Designing a nanobody against a TfoX N-terminal domain-containing protein

The target is a TfoX N-terminal domain-containing protein from Rubellimicrobium mesophilum.

Target sequence: MDLAMRDRDLEQRLRADLTTRDGITETTMFGSLAFLLRGNLLACASHEGLLARLGRGNEGWALALPGVTTPMSGTRSMKGWVRLPPGLAADPALRARVLDAATAFVASLPPK

Starting nanobody, numbered sequentially along the chain: EVQLVESGGGLVQAGGSLRLSCVASGITVSNSAMAWYRQPPGNERDWVATIYKDLTKYADSVKGRFTVSRDNAKNTLYLQMNSLEPEDTATYYCWDYFSKIWGQGTLVTVSS

Modelled complex:
């Protein structure tokens, strides 16, 4: 995995999807573009696709879809998160549903 | 209103084949993530297969025997079931992940 690799097309799509939502900020984390909602990490874009924080217990529907996986941080699974590979992340309908679910979960968290 | 209507169930001898249909209205099957589930008598619903775009995923118990597919012109989801076993006896349900709607089910009985 090349953590310095970025997917500029995915980044532009995420900006377009998220720019109308109140409280969204951007940062670069580990060589990837990341979006926060009121200080809490919401989603990341890289050449490996879209990582989104759905919350533990909320990710089942997405993980049932072929090609959607639980991302790893080193050897630990990031439960509550999903990864859409680039082909799926390019689908605007699926991306919107995933970002809406992530926004709903992260909005329930205390702001940071 | 979203409706899913299953058909094609019936009595079949072990080793036989059957094709189930799920006709959808209120959604476009090609734009949705859809699945087949089955409920054996006296048991909970079990996942069978999921299709999204060109991607499919199967429960281990049906891999190699069952094929999920769709016909976009007819807005219909299919389950082709081959090499049927008595353990496949169940009511089969069509499920749409995005609208969260179940069909009413179609009964498959596999005799020994």

All structures here are models, and all effects on binding are predicted from them rather than measured.

The first variant, Tyr52Phe + Leu55Lys, edits the starting design, our initial template, in CDR2. The binder's Tyr52 lies against the target's Leu88, Asp91 and Leu94 and hydrogen-bonds to Asp91, while Leu55 rests on the target's Pro66 and Leu88. The variant ranks lower, with no reliable binding geometry. Phenylalanine lacks the bonding hydroxyl and lysine brings charge to a nonpolar patch, so either could be responsible.

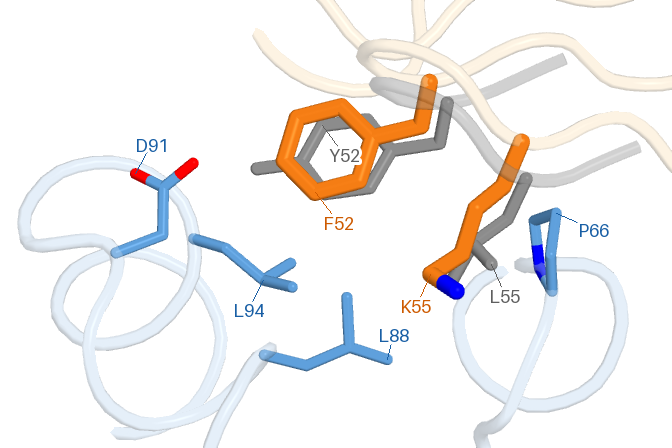
Tyr52Phe + Leu55Lys near target Pro66, Leu88, Asp91 and Leu94, with old side chains gray, new ones orange and target residues blue. Only one of the repeated predictions is pictured each time, with dashes for its possible hydrogen bonds; the text counts only contacts that most of the models share.

In Thr50Pro + Phe98Asn, the CDR2 threonine being replaced touches the target's Leu65 and Pro66, and the CDR3 phenylalanine touches its Leu94 and Arg97. The calculation strongly disfavors the pair and cannot place the binder with confidence. Proline may strain the backbone, and asparagine offers little of a ring's nonpolar surface.

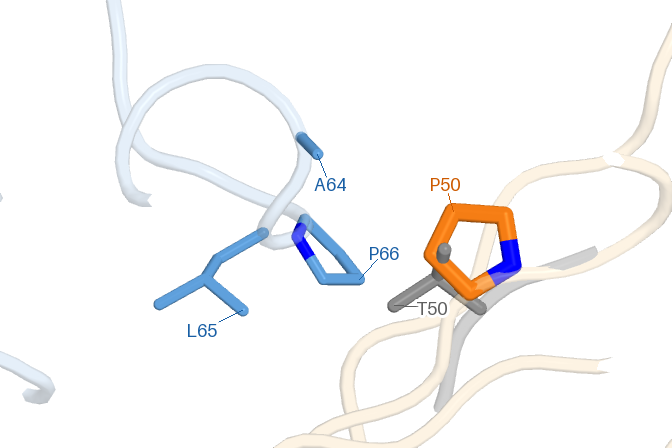
Thr50Pro, overlaid on the template's pose, with target Ala64, Leu65 and Pro66.

Lys57Arg + Phe98Tyr changes that same ring along with a CDR2 lysine, which hydrogen-bonds to the backbone of target Leu63 and leans on Pro66. Although both edits are conservative, this is a much poorer predicted binder. Its placement is uncertain, so no contacts are available to explain why.

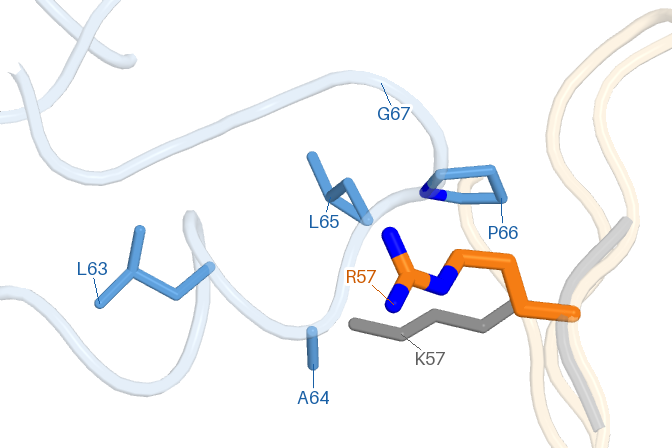
Lys57Arg, overlaid on the template's pose, beside target Leu63 through Gly67.

Tyr52Arg + Phe98Glu replaces the binder's rings that face target Asp91 and Arg97, respectively, and that both touch Leu94. The variant ranks far lower and yields no dependable model of the complex. Opposite charges might seem to suit those partners, but probably cannot make up for lost aromatic packing.

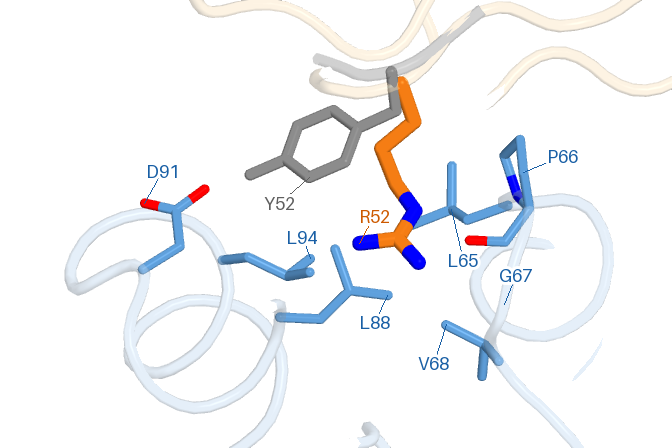
Tyr52Arg, overlaid on the template's pose, with target Leu65, Leu88, Asp91 and Leu94.

Val29Leu + Ala33Leu moves to CDR1, where Val29 has no persistent contact with the target and Ala33 only grazes its Leu65. The edits are predicted to strengthen binding greatly, and this variant becomes the template. Leu33 reaches the target's Trp61 and Leu65. The binder's Tyr52 also gains Leu65, and Phe98 trades Leu94 for Trp61. Leu33 plausibly fills a hydrophobic gap, though Leu29, still without steady contact, could help indirectly.

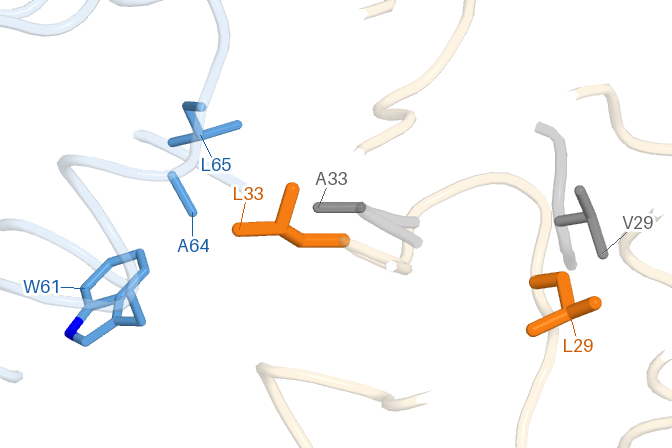
Ala33Leu + Val29Leu with target Trp61, Ala64 and Leu65.

Leu55Gly + Phe98Trp removes the side chain resting on target Pro66 and Leu88 and enlarges the ring that now meets Trp61 and Arg97. The ranking is essentially unchanged, and the template stays. Gly55 merely brushes Pro66, while Trp98 keeps the ring's partners and adds Leu94. A gain may be offsetting a loss, or both edits may matter little.

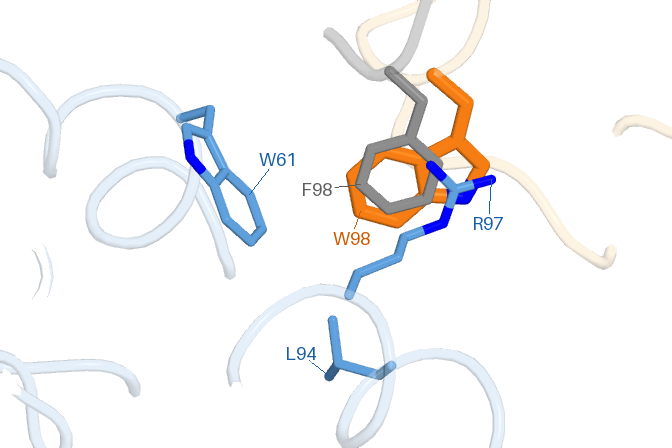
Phe98Trp with target Trp61, Leu94 and Arg97.

Leu29Val + Leu33Phe restores valine at a position without steady target contact and enlarges the leucine that sits on the target's Trp61 and Leu65. The calculation disfavors this heavily. Phe33 keeps those partners and adds Ala64, but the binder's Tyr52 loses Leu88 and its Lys57 loses the bond to Leu63. The rigid ring may push CDR2 out of position, although the reversion at 29 could also contribute.

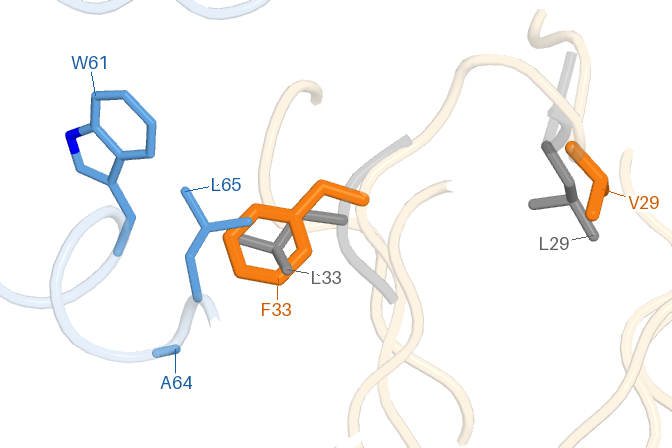
Leu33Phe + Leu29Val with target Trp61, Ala64 and Leu65.

Thr50Ser + Ser99Ala edits a threonine that by now just skims the target's Ala64, and a CDR3 serine with no lasting target contact. This variant ranks higher and becomes the template, adding its edits to Leu29 and Leu33. Ser50 hydrogen-bonds to the backbone of Ala64, while Ala99 makes no steady contact. Dropping threonine's methyl group may let the hydroxyl turn toward the backbone, though the two edits are not tested apart.

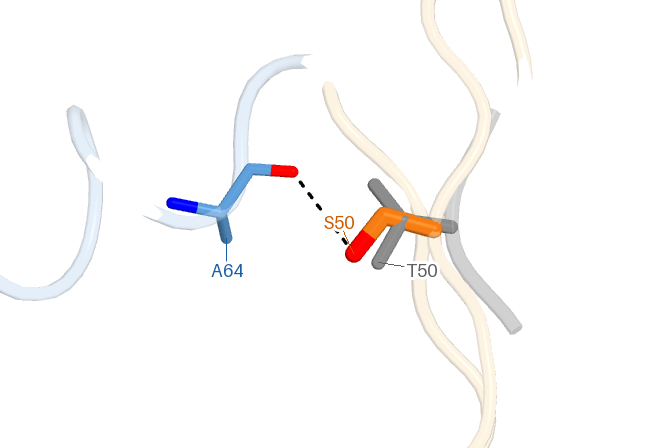
Thr50Ser with target Ala64.

Lys57Arg + Phe98Tyr now returns on this template, where Lys57 still bonds to the target's Leu63 backbone and Phe98 lies against Trp61 and Arg97. Once again the pair is predicted to weaken binding sharply, with no trustworthy pose. The gains elsewhere do not rescue it, and the cause remains unresolved.

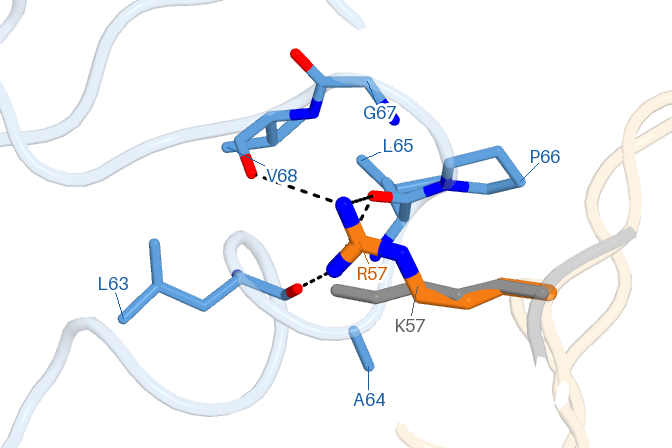
Lys57Arg beside target Leu63 through Val68.

Leu55Met + Tyr97Asn alters the leucine on target Pro66 and Leu88, and a CDR3 tyrosine that covers target Trp61 and Ala64. The result is a far poorer predicted binder. Met55 keeps the leucine's partners, and Asn97 touches Trp61 and hydrogen-bonds to the target's Arg97. The binder's Trp47 and Lys57 pick up Ala64, but Tyr52 loses Leu88 and Phe98 loses Trp61. Removing the tyrosine ring probably unsettles the surrounding packing more than a new hydrogen bond can repay.

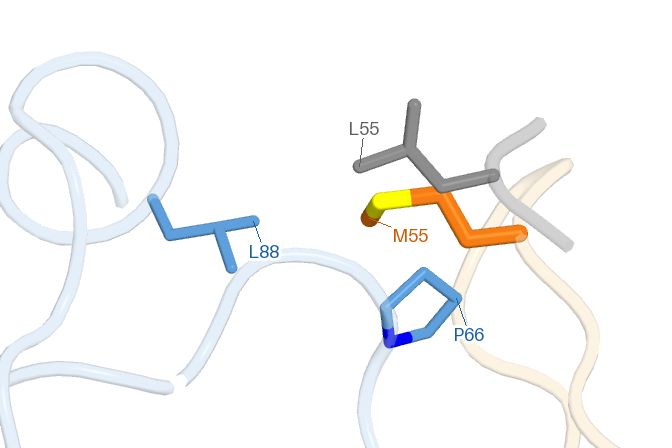
Leu55Met with target Pro66 and Leu88.

Tyr97Asn + Phe98Leu replaces both CDR3 rings, which share the target's Trp61 and also touch its Ala64 and Arg97, respectively. The variant falls far below the template in rank, and its docking is uncertain. Leucine remains hydrophobic, but neither replacement offers the broad, flat face that this helical surface seems to suit.

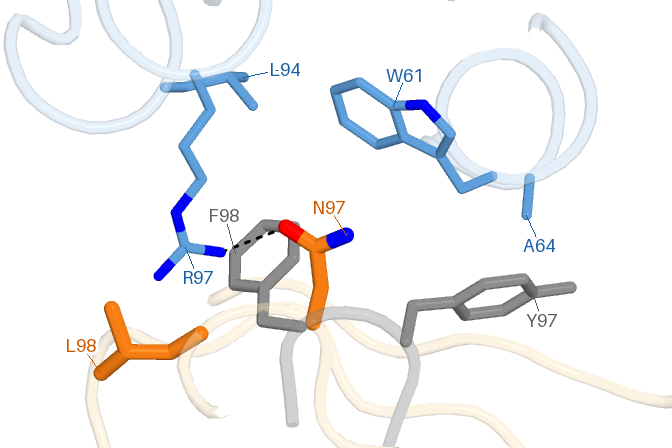
Tyr97Asn + Phe98Leu with target Trp61, Ala64, Leu94 and Arg97.

Leu55Gly + Phe98Ile again strips the side chain from the target's Pro66 and Leu88, this time putting a branched residue in place of the ring on Trp61 and Arg97. It is strongly disfavored by the calculation, which finds no convincing arrangement. Gly55 is tolerated alongside Trp98 on the preceding template, which suggests that position 98 needs a ring.

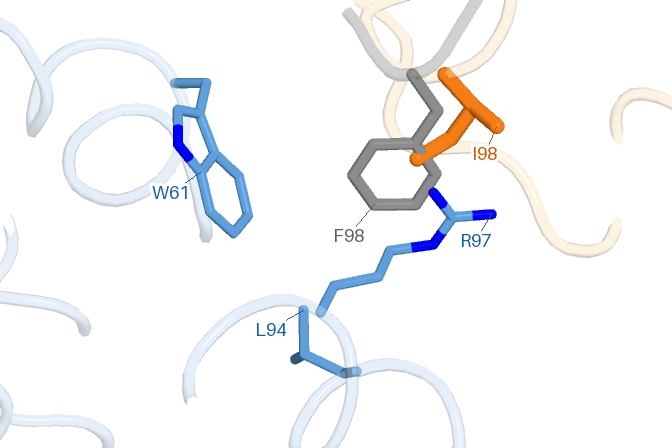
Phe98Ile with target Trp61, Leu94 and Arg97.

Leu55Ile + Thr56Gly changes neighbors in CDR2: the leucine on target Pro66 and Leu88, and a threonine that lightly touches Pro66. Predicted binding weakens greatly. The binder shifts, neither new residue holds a steady contact, and its Lys53 loses a salt bridge to the target's Asp91. Branching near the backbone at 55, added flexibility at 56, or both may reshape the loop.

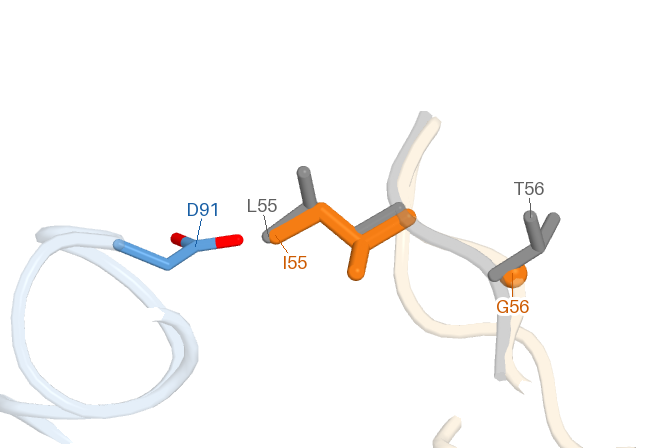
Leu55Ile + Thr56Gly with target Asp91, the old binder overlaid on the new pose.

Tyr52Asp + Leu55Ile pairs the same leucine edit with replacement of the tyrosine that spans the target's Leu65, Leu88 and Leu94 and bonds to Asp91. This variant ranks much lower and has no well-defined pose. Aspartate would bring negative charge close to Asp91 and leave the leucines uncovered, and Ile55 may add to the cost.

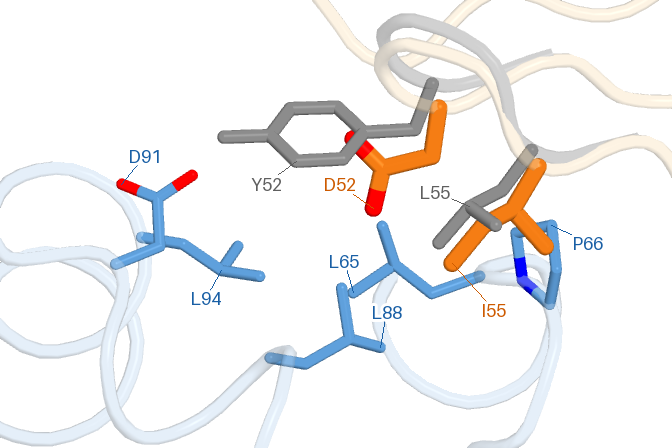
Tyr52Asp + Leu55Ile, overlaid on the template's pose, with target Leu65, Pro66, Leu88, Asp91 and Leu94.

Tyr52Ser + Thr56Asp edits that tyrosine again, together with the threonine at the edge of target Pro66. The pair makes a much poorer predicted binder, whose position on the target is unresolved. Serine retains a hydroxyl but is probably too short to reach Asp91 or cover the leucines; the share due to Asp56 is unknown.

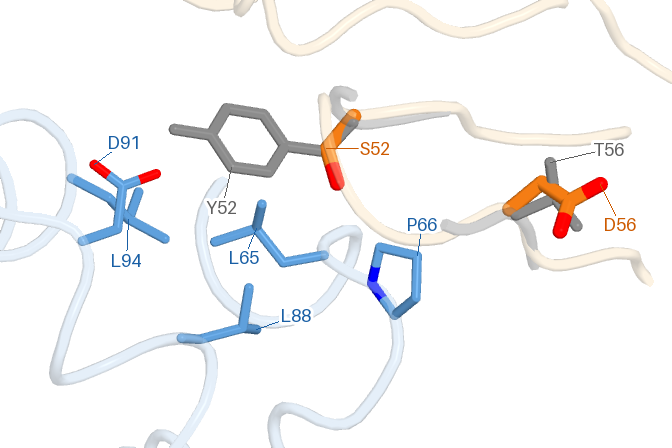
Tyr52Ser + Thr56Asp, overlaid on the template's pose, with target Leu65, Pro66, Leu88, Asp91 and Leu94.

Lys53Arg + Phe98Glu changes the CDR2 lysine paired with the target's Asp91 and the ring against its Trp61 and Arg97. The calculation disfavors this by a wide margin and gives no secure placement. Arginine could in principle keep the salt bridge, so a charged glutamate beside Trp61 is the likelier cause.

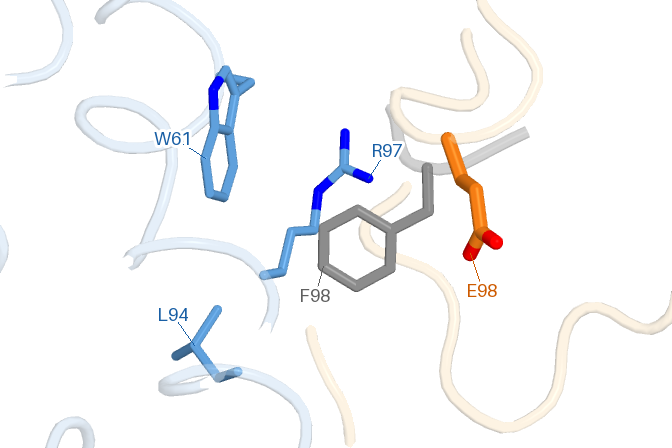
Phe98Glu with target Trp61, Leu94 and Arg97.

Ser50Arg + Lys57Arg replaces the residues that hydrogen-bond to the target backbone at Ala64 and Leu63, respectively. The variant ranks far lower. Arg50 keeps the Ala64 bond and presses against that residue, while Arg57 stays on Pro66 but loses the Leu63 bond. Two bulky positive side chains may crowd or repel each other here.

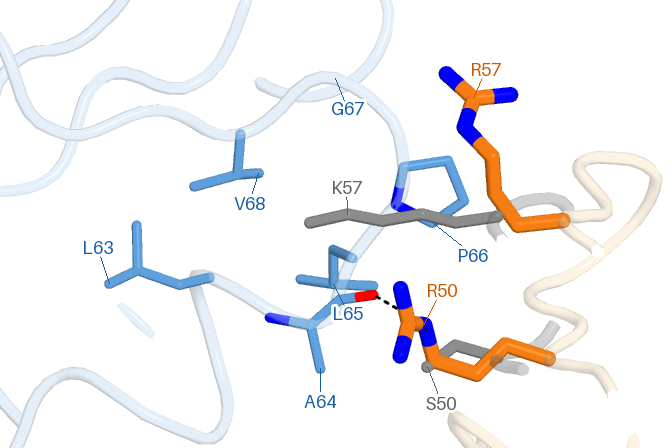
Lys57Arg + Ser50Arg beside target Leu63 through Val68.

Leu55Ser + Lys57Arg edits two residues that rest on target Pro66, the leucine also touching Leu88 and the lysine bonding to Leu63. The combination is predicted to weaken binding. Arg57 hydrogen-bonds to the backbone of Leu63, Leu65 and Val68, while Ser55 keeps Pro66 but loses Leu88. The extra bonds may not repay the cost of burying polar groups. Since Gly55 also loses Leu88 in a variant that holds its rank, lost packing may not be the whole explanation.

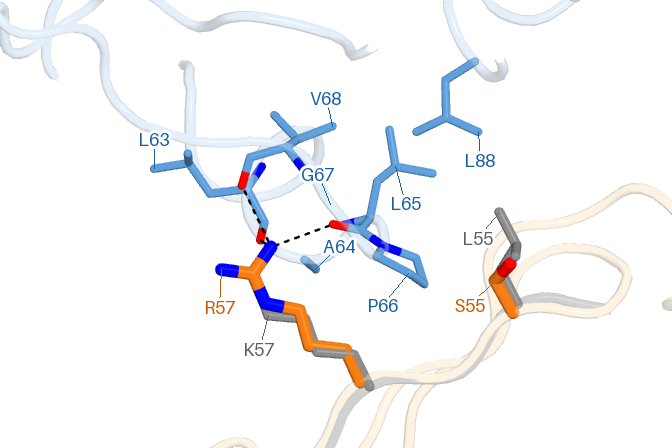
Lys57Arg + Leu55Ser with target Leu63 through Val68, and Leu88.

Leu55Phe + Lys57Thr changes the same two residues over target Pro66, Leu88 and Leu63. It ranks far below the template, without a credible bound arrangement. Threonine is probably too short to reach the Leu63 backbone, and phenylalanine may be too bulky for the leucine's place.

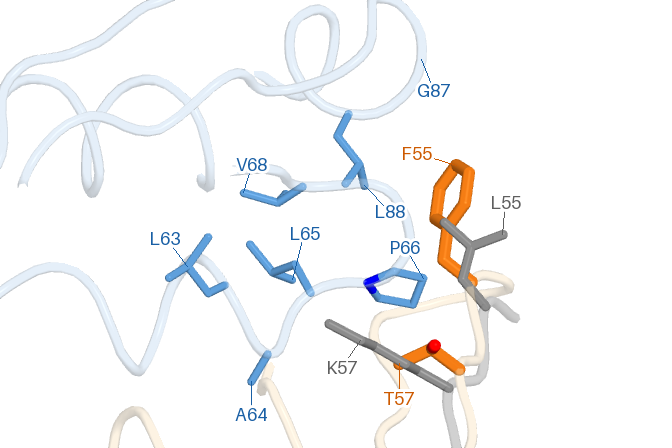
Lys57Thr + Leu55Phe with target Leu63, Pro66, Val68 and Leu88.

The best design overall is therefore the template carrying Val29Leu + Ala33Leu + Thr50Ser + Ser99Ala. It ranks far higher than the start, and its interface is modelled with confidence.

Final sequence: EVQLVESGGGLVQAGGSLRLSCVASGITLSNSLMAWYRQPPGNERDWVASIYKDLTKYADSVKGRFTVSRDNAKNTLYLQMNSLEPEDTATYYCWDYFAKIWGQGTLVTVSS

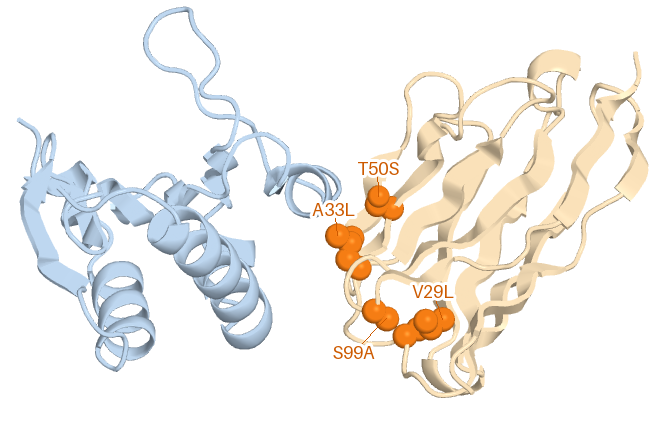
The final complex, with the target pale blue, the binder pale orange and side chains that differ from the start as orange spheres.

For this target, the predictions favor a binder that covers the nonpolar surface from Trp61 through Pro66 to Leu88 and Leu94, with a few well-placed polar anchors. At binder position 33 they favor a medium-sized aliphatic residue, leucine, which in the final model lies on the target's Ala64 and Leu65. Tyr52 suits its site by both covering the target's leucines and bonding to Asp91. In CDR3, rings at 97 and 98 meet the target's Trp61, with Tyr97 also on Ala64 and Phe98 on Arg97. Tryptophan appears tolerable at 98, whereas tyrosine, tried only with Arg57, is disfavored in that pairing.

The favored anchors are a small hydroxyl at binder position 50 for the target's Ala64 backbone, Lys57 for its Leu63 backbone, and Lys53 for Asp91. Leucine at 55 fits Pro66 and Leu88, though it may be dispensable when 98 is tryptophan.

The predictions argue against replacing the rings with small, aliphatic or charged residues, adding further bulk at 33 or 50, and putting arginine at 57, even where it adds hydrogen bonds. Because every variant combines two edits, these preferences for single positions remain inferences.